The target is a DUF6984 domain-containing protein from Alistipes: MLDEYKKNIRKPNPEELRLIKFLVQKASLNMSEGWERSLTVSCLNDGGMGSMKLYMSLPPKEIISTIFVSECSFKDSDGIDVLASLYLDQDHEICEVDIWKADFSPLIRISSDISL

The starting design is an 89-residue helical minibinder: MSFAEEFKEALRETAEALPEKAEELKGMDLTAVILREFKQAFRQVAKEMGMSLREAFEYVENSEMGQIVREAQLEIKKEALAKLKELLQ

The two are predicted to dock like this:
């Protein structure tokens, strides 16, 4: 099931990109100019909560280890709290955004009102 | 014990431990802190029971015991947040 999601690599939508940029800025990461143009994502099978793998180059490299670097929270449209967390891989490149919705229901949308 | 019972117990233990760390949490996003701890508890219980994360998510999504867990997570989060806010006033 997870392998099937590797084939759906795509550009992030505007809400996803906004969240990723927020988490990158919060982590104080040094990104090259225009890094967003190289960014693609694929959804993880988490019941629709919205977790995704991030790819700064293709084909995807093997991920050996990850490091948590920043997080934020927001409320979904149904009022349920959501935690978003950014991870780097062994080469210090962004590789995953994990989405944890407090009742495990599918994410409706990524709020524009993100808590610090 | 079932995954649901194990996770619910882990949630309570996690929530009960948070007030002991209240000073370290001053100025932080308390909702994010609580949710991160709950996420870690979920993953740890899944590991201890030999379940992949996919299997654990499917359990919560597809079972009546999963509904109980979802309700417990929301209620325990609410109580933990209120307690931390009281201590950090």
């Amino acid at each position: 099931m997870l392998d099937e999601y590797k084939k759906n690599i795509r550009k992030p939508n505007p809400e996803e990109l906004r969240l990723i940029k927020f988490l990158v800025q919060k982590a104080s990461l040094n990104m090259s100019e225009g890094w967003e143009r190289s960014l693609t994502v694929s959804c993880l099978n988490d019941g629709g909560m919205g977790s995704m793998k991030l790819y700064m180059s293709l084909p995807p490299k093997e991920i050996i280890s990850t490091i948590f670097v920043s997080e934020c929270s927001f409320k979904d449209s149904d009022g349920i709290d959501v935690l978003a967390s950014l991870y780097l891989d062994q080469d210090h490149e962004i590789c995953e955004v994990d989405i944890w919705k407090a009742d495990f229901s599918p994410l409706i949308r990524i709020s524009s009102d993100i808590s610090l | 014990m079932s995954f649901a019972e194990e996770f619910k117990e882990a949630l309570r233990e996690t929530a009960e431990a948070l007030p002991e760390k209240a000073e370290e949490l001053k100025g932080m996003d308390l909702t994010a802190v609580i949710l991160r701890e709950f996420k870690q508890a979920f993953r740890q219980v899944a590991k201890e029971m030999g379940m992949s994360l996919r299997e654990a998510f499917e359990y919560v999504e597809n079972s009546e015991m999963g509904q109980i867990v979802r309700e417990a997570q929301l209620e325990i989060k609410k109580e933990a947040l209120a307690k931390l806010k009281e201590l950090l006033q």

The site spans several target strands and their neighboring loops. There the target offers nonpolar side chains, including Ile80, Leu83, Trp100, Ala102 and Phe104, alongside the acidic Glu71, Asp81 and Asp98. The binder's second helix lies against the strands, while its third and fourth helices reach the loops. All structures and binding effects described here come from computation, not from experiment.

Each design adds mutations to the template, meaning the best design so far, and is compared with it. The starting design is the first template.

The first design has phenylalanine in place of Asp29 and methionine in place of Leu35. Asp29, in a binder loop, hydrogen-bonds to target Ser73 and touches Leu116; Leu35, on helix 2, nestles among target Asp81, Val82, Leu83, Trp100 and Ala102. The predicted binding outlook is strongly negative. No reliable bound arrangement emerges, and the two mutations cannot be judged separately.

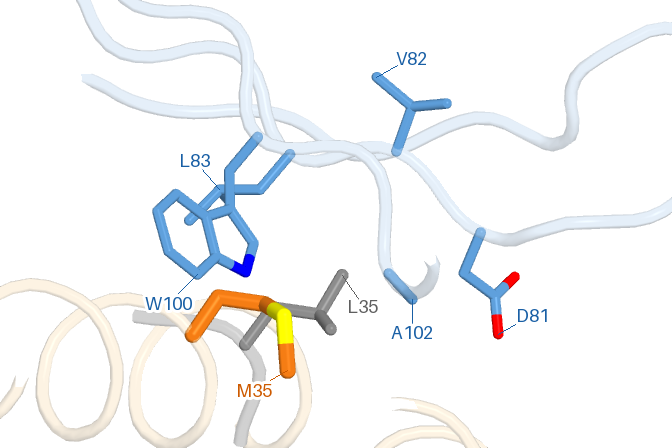
Methionine (orange) in place of Leu35 (gray), overlaid on the template's pose, with target Asp81, Val82, Leu83, Trp100 and Ala102 in blue. Throughout, dashed lines are the polar contacts of just the one model drawn; the text goes by what most predictions agree on, which may be fewer bonds.

Next comes aspartate in place of Leu74, a helix 4 residue resting against target Ile80, Ala102 and Asp103. Predicted binding after this mutation is reduced. The aspartate finds no steady partner, binder Leu35 loses target Val82, and binder Gln73 loses its hydrogen bond to Trp100 and its contact with Phe104. A negative charge probably suits neither the nonpolar patch nor the adjacent Asp103.

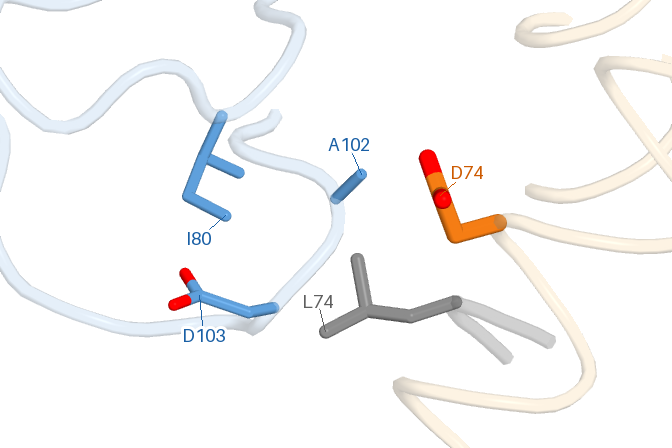
Aspartate in place of Leu74, with target Ile80, Ala102 and Asp103.

Leucine in place of Asp29 is paired with lysine in place of Arg36, changing both the partner of target Ser73 and the helix 2 residue that forms a salt bridge with target Glu71. Modelled binding worsens sharply, and the binder's position becomes uncertain. Lysine keeps the charge with a shorter reach, but its own effect is not isolated.

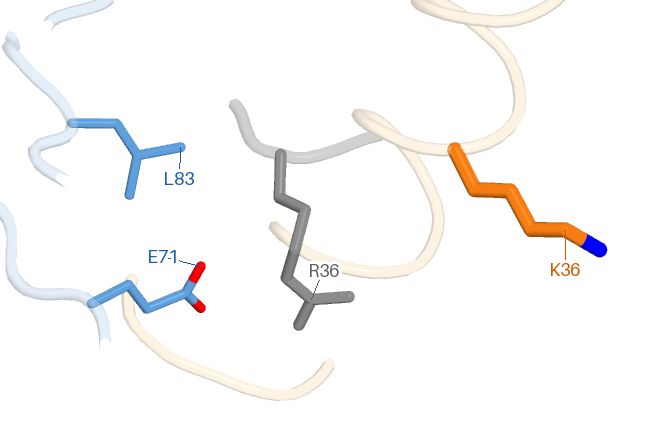
Lysine in place of Arg36, overlaid on the template's pose, with target Glu71 and Leu83.

Further along helix 2, a design puts arginine in place of Lys39 and aspartate in place of Phe42. Lys39 hydrogen-bonds to target Ser85, pairs with Asp98 and leans on Trp100; Phe42 meets target Trp100 and Phe104. The prediction flags a large affinity loss. No dependable complex results. Putting a charge against aromatic rings is a plausible cause, though the bulkier arginine may contribute.

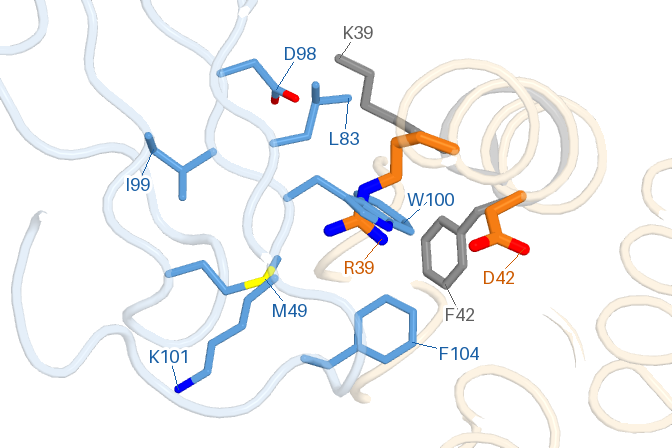
Arginine and aspartate in place of Lys39 and Phe42, overlaid on the template's pose, with target Asp98, Trp100 and Phe104.

Leucine in place of Asp29 now appears alone, removing the group that hydrogen-bonds to target Ser73. The computed interaction suffers badly, leaving no well-defined placement. Leucine resembles aspartate in shape but is nonpolar, which suggests that polarity matters here. This mutation could by itself account for the earlier result with lysine at position 36.

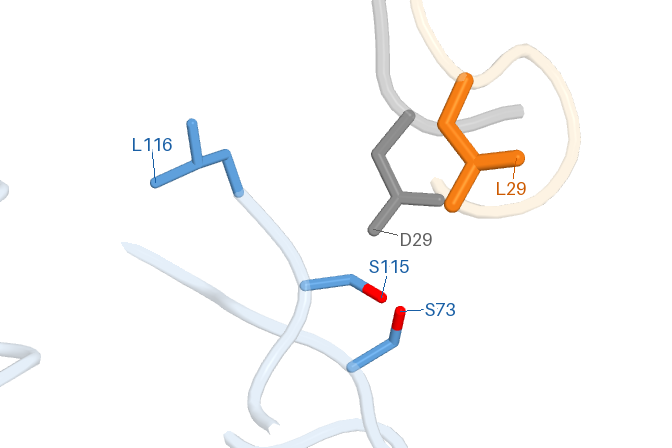
Leucine in place of Asp29, overlaid on the template's pose, with target Ser73, Ser115 and Leu116.

Another design combines histidine in place of Asp29, beside target Ser73, with isoleucine in place of Arg43, the helix 2 residue salt-bridged to target Asp98. The outlook for predicted binding is much poorer. The complex is too uncertain to read, but isoleucine cannot form a salt bridge, and histidine may be an inadequate substitute for a small carboxylate.

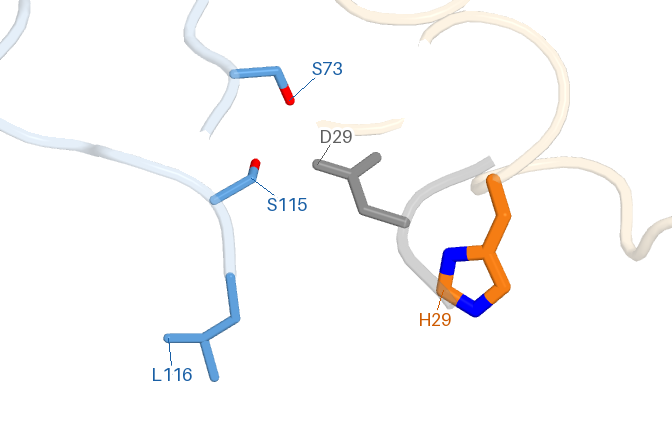
Histidine in place of Asp29, overlaid on the template's pose, with target Ser73, Ser115 and Leu116.

Tyrosine in place of Ala32 comes with methionine in place of Lys39. On helix 2, Ala32 sits against target Glu71, while Lys39 reaches Ser85, Asp98 and Trp100. Expected binding after these mutations is greatly reduced, with no trustworthy arrangement of the pair. Tyrosine may be too large for alanine's space, and methionine lacks lysine's charged tip.

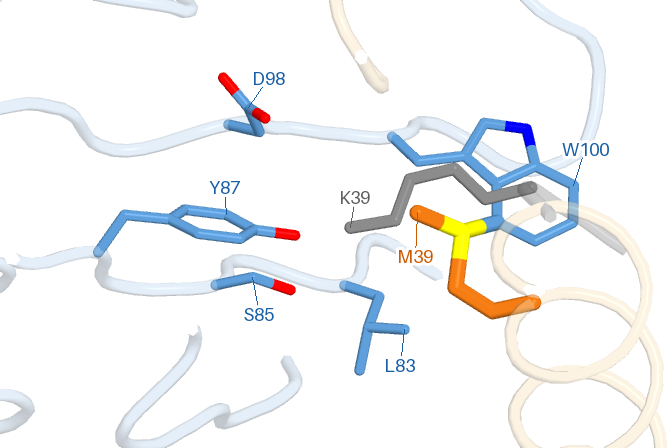
Methionine in place of Lys39, with target Ser85, Tyr87, Asp98 and Trp100.

On helix 1, tyrosine in place of Phe7 adds a hydroxyl to a ring that touches target Phe104. Predicted binding holds about level. The tyrosine only grazes Trp100 and Phe104, binder Gln73 loses its hydrogen bond to Trp100, and binder Lys77 comes near the like-charged target Lys75. These shifts appear to cost little, but the mutation is not kept.

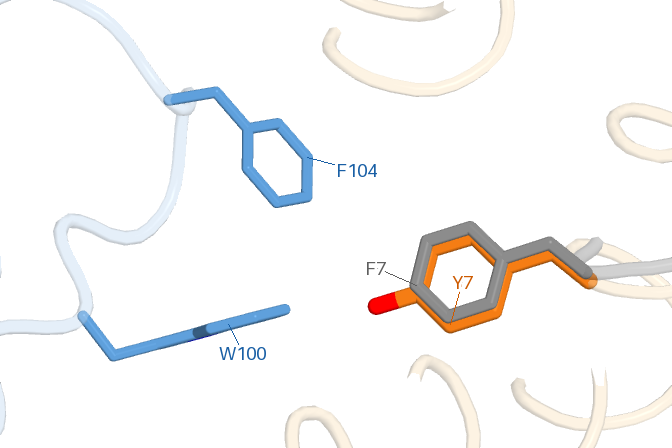
Tyrosine in place of Phe7, with target Trp100 and Phe104.

Tryptophan in place of Phe38 enlarges a helix 2 residue that just brushes target Trp100. The computation points to little change in affinity. The new ring makes no lasting target contact, and binder Gln73 again loses its bond to Trp100. Position 38 seems peripheral, and the template keeps phenylalanine.

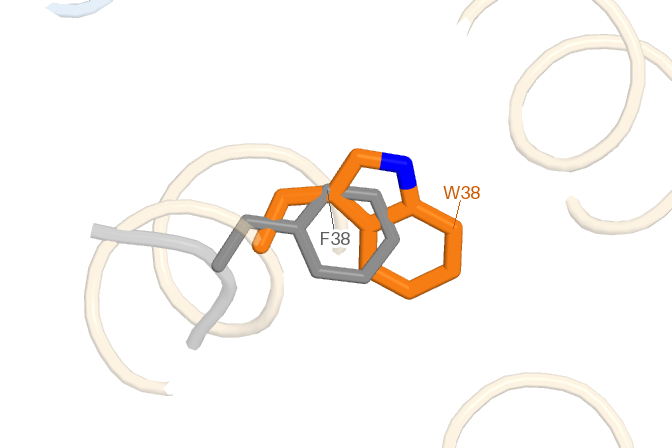
Tryptophan in place of Phe38, with no target residue near enough to draw.

Isoleucine in place of Leu35 moves a branch in the side chain that meets target Asp81, Val82, Leu83, Trp100 and Ala102. The modelled interaction suffers severely, and the binder cannot be placed with confidence. Since size and nonpolar character are preserved, the likely issue is shape: isoleucine branches nearer the backbone and is also less favorable in a helix.

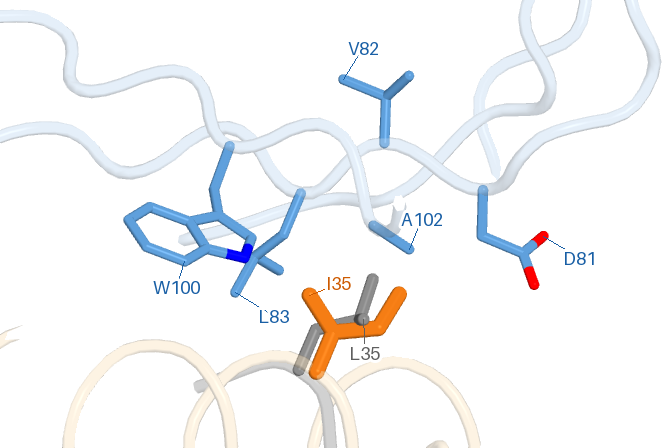
Isoleucine in place of Leu35, with target Asp81, Leu83 and Trp100.

Phenylalanine in place of Leu35 presents an aromatic ring to the same target patch. The computed binding outlook is far worse, again without a reliable complex. The ring may be too bulky; together with isoleucine, it suggests that being nonpolar is not enough here.

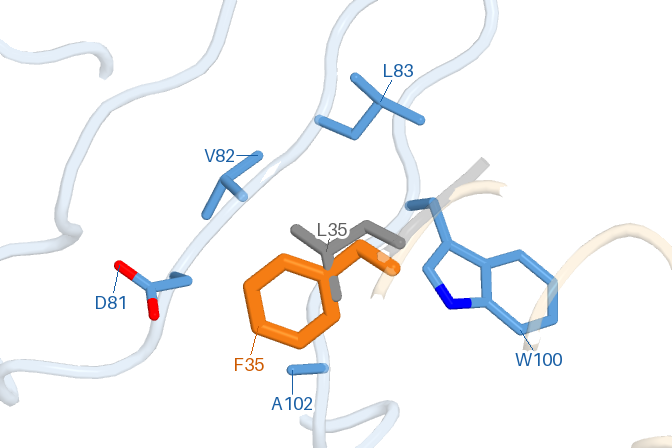
Phenylalanine in place of Leu35, overlaid on the template's pose, with target Leu83, Trp100 and Ala102.

Asparagine in place of Arg36 changes only the residue salt-bridged to target Glu71. Binding afterward is predicted to be much weaker, and no clear placement emerges. A short, neutral amide probably cannot supply arginine's reach or its attraction to the acid.

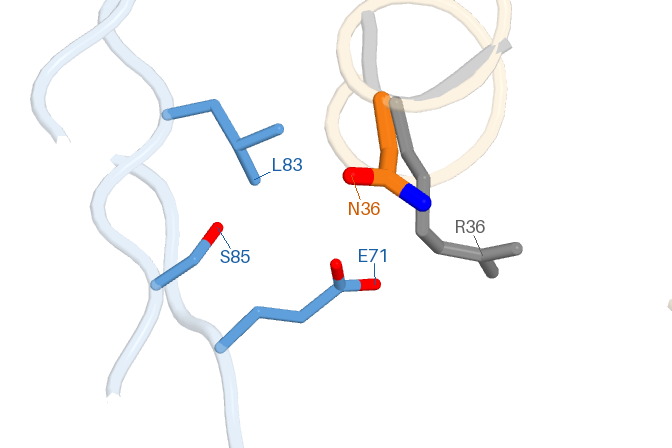
Asparagine in place of Arg36, overlaid on the template's pose, with target Glu71, Leu83 and Ser85.

The next design has aspartate in place of Arg54 and lysine in place of Arg70. Arg54, on helix 3, touches target Met1; Arg70, on helix 4, lies against target Asp103 and Phe104. Predicted binding improves greatly. Asp54 only skims target Asn45, Lys70 retains arginine's partners, and binder Lys77 gains packing against target Asp81. These modest changes do not explain so large a gain, and neither mutation can be credited alone. Both enter the template.

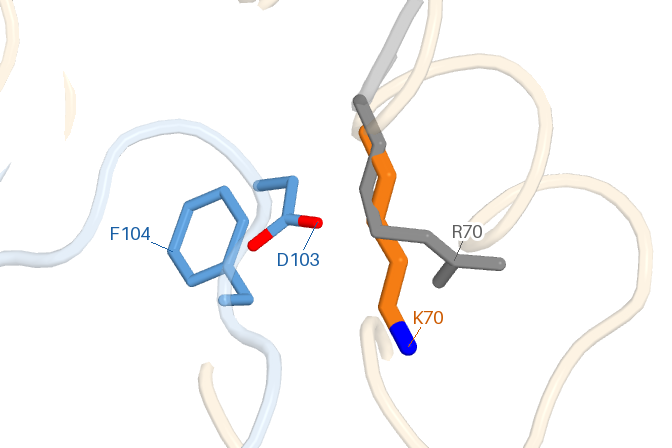
Lysine in place of Arg70, with target Asp103 and Phe104.

On this new template, asparagine goes in place of both Lys39 and Arg43, the residues salt-bridged to target Asp98. The prediction signals a steep drop in affinity. Asn39 still touches target Trp100 but loses the links to Ser85 and Asp98, while Asn43 has no steady partner. Asp98 appears to need long, positive side chains opposite it.

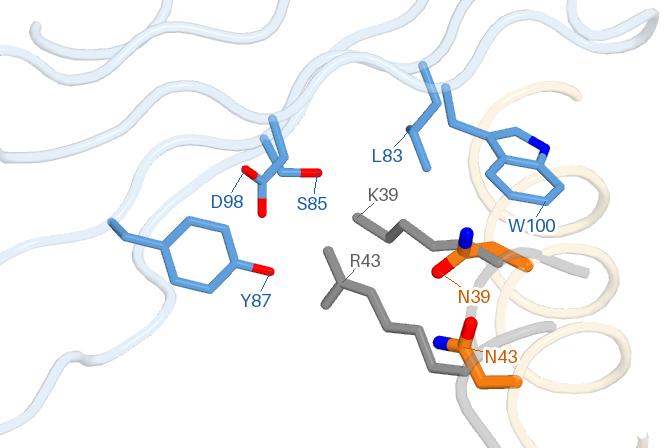
Asparagine in place of Lys39 and Arg43, with target Ser85, Asp98 and Trp100.

Tyrosine in place of Thr31 alters a residue early in helix 2 that rests on target Asp81. The interaction is predicted to suffer heavily. With no dependable structure the cause is uncertain, but a large ring may crowd a spot where the helix runs close to the target.

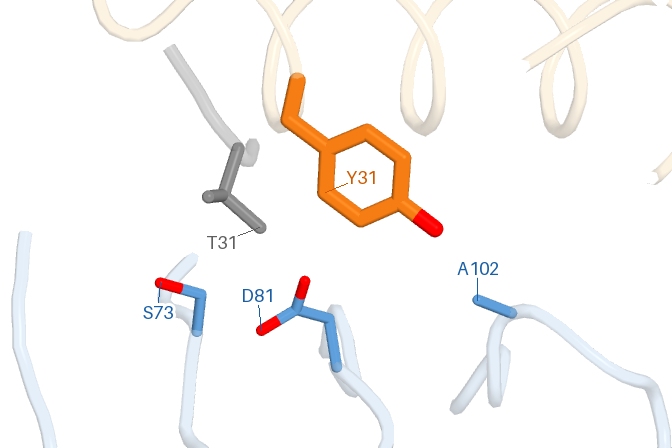
Tyrosine in place of Thr31, with target Ser73, Asp81 and Ala102.

Leucine in place of Val60 lengthens a helix 3 side chain touching target Phe104. The modelled binding outlook is negative. Leucine still meets Phe104, so the contacts do not explain the decline; its extra bulk may simply fit less well.

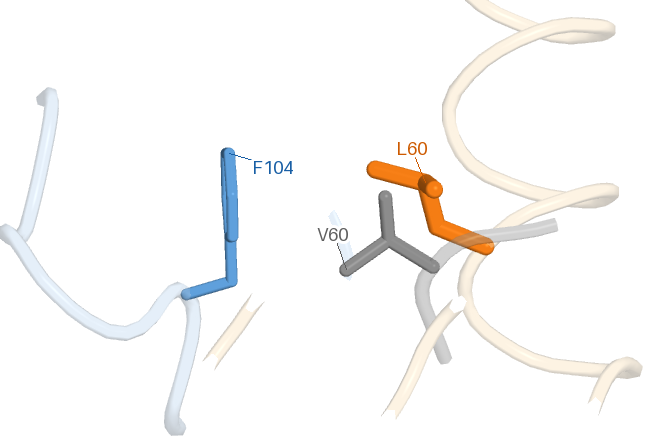
Leucine in place of Val60, with target Phe104.

Tryptophan goes in place of both Asp29 and Arg43, the respective partners of target Ser73 and Asp98. Computed binding after these mutations is sharply reduced, and the binder has no settled position. Lost polar links and added bulk could each be responsible.

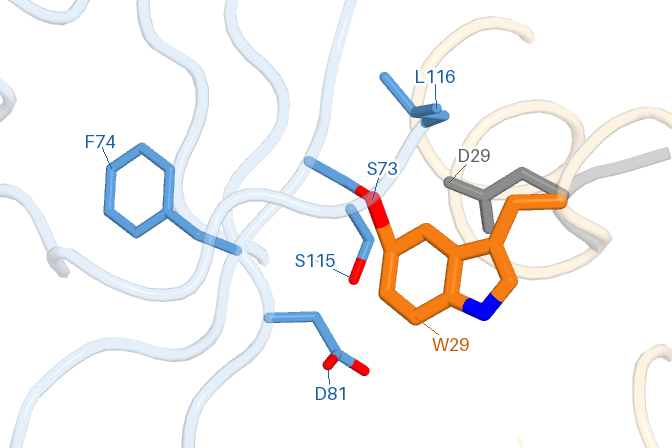
Tryptophan in place of Asp29, with target Ser73, Phe74, Asp81 and Leu116.

Arginine in place of Leu35 accompanies tyrosine in place of Phe42. Both original residues touch target Trp100, with Leu35 also covering the patch around Leu83 and Phe42 reaching Phe104. Expected binding worsens greatly, with no credible bound arrangement. Burying a charge at the sensitive position 35 is the likelier cause, although tyrosine's effect is not separated.

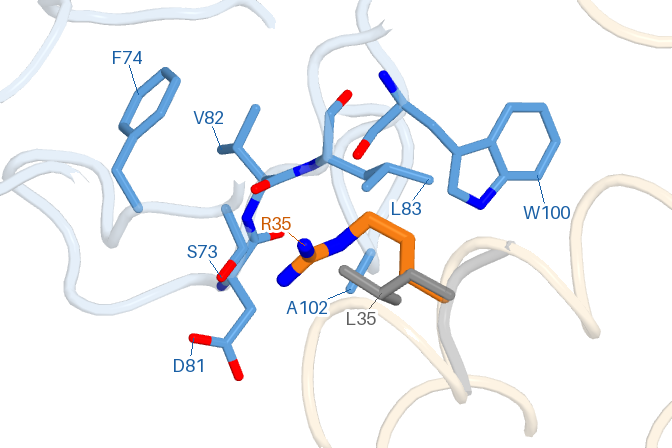
Arginine in place of Leu35, overlaid on the template's pose, with target Asp81, Leu83, Trp100 and Ala102.

Tyrosine in place of Lys77 changes a helix 4 residue that lies against target Asp81 and Ala102 and forms a salt bridge with the former. The prediction flags a large affinity gain. Tyrosine touches both residues and hydrogen-bonds to Asp81. Binder Thr31 now reaches target Ser73, and binder Lys39 adds a hydrogen bond to Tyr87 and packing against Asp98, while binder Phe57 and Lys70 lose contact with Phe104 and Asp103, respectively. The ring probably offers a firmer packing surface while its hydroxyl keeps Asp81 partnered. The mutation is kept.

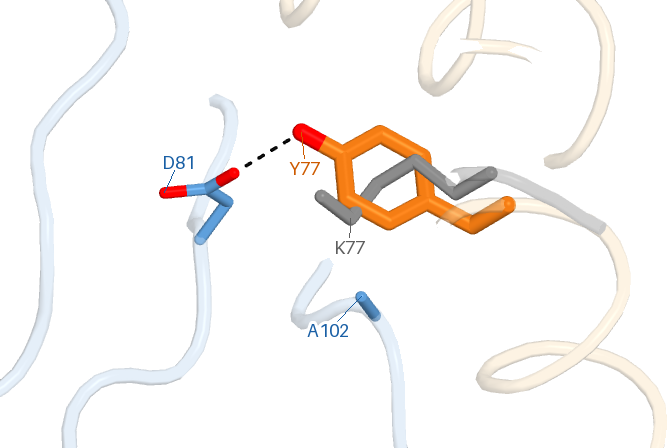
Tyrosine in place of Lys77, with target Asp81 and Ala102.

The best design carries aspartate in place of Arg54, lysine in place of Arg70 and tyrosine in place of Lys77, and is predicted to bind far better than the start, with a confidently modelled interface.

Its sequence is: MSFAEEFKEALRETAEALPEKAEELKGMDLTAVILREFKQAFRQVAKEMGMSLDEAFEYVENSEMGQIVKEAQLEIYKEALAKLKELLQ

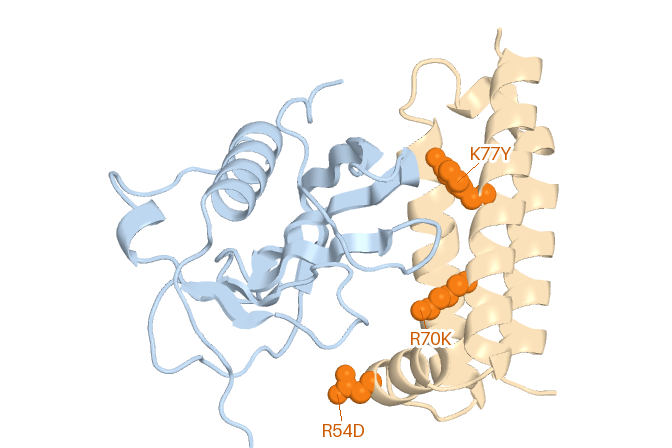
The final complex, with the target pale blue, the binder pale orange and the mutated side chains as orange spheres.

Against this target, the predictions favor a closely fitted nonpolar center bordered by polar partners. At the center, binder position 35 prefers leucine to isoleucine or phenylalanine, and the aromatic Phe42 covers target Trp100 and Phe104. Position 60 does better with valine than leucine, and position 74 with leucine than aspartate. Around them, the predictions favor binder Asp29 facing target Ser73, and long, positive side chains facing the target's acids: Arg36 for Glu71, Lys39 for Asp98, and Arg43 for Asp98 and, in the best design, Glu96.

Opposite target Asp81, tyrosine at binder position 77 is favored over lysine, so a salt bridge is not always the best option. Binder Asp54 and Lys70 are supported as a pair, while slightly larger rings at positions 7 and 38 add nothing evident. The predictions argue against bulk at position 31 and possibly 32, charges on the nonpolar patches, and removing the positive side chains that link helix 2 to the target's acidic strands.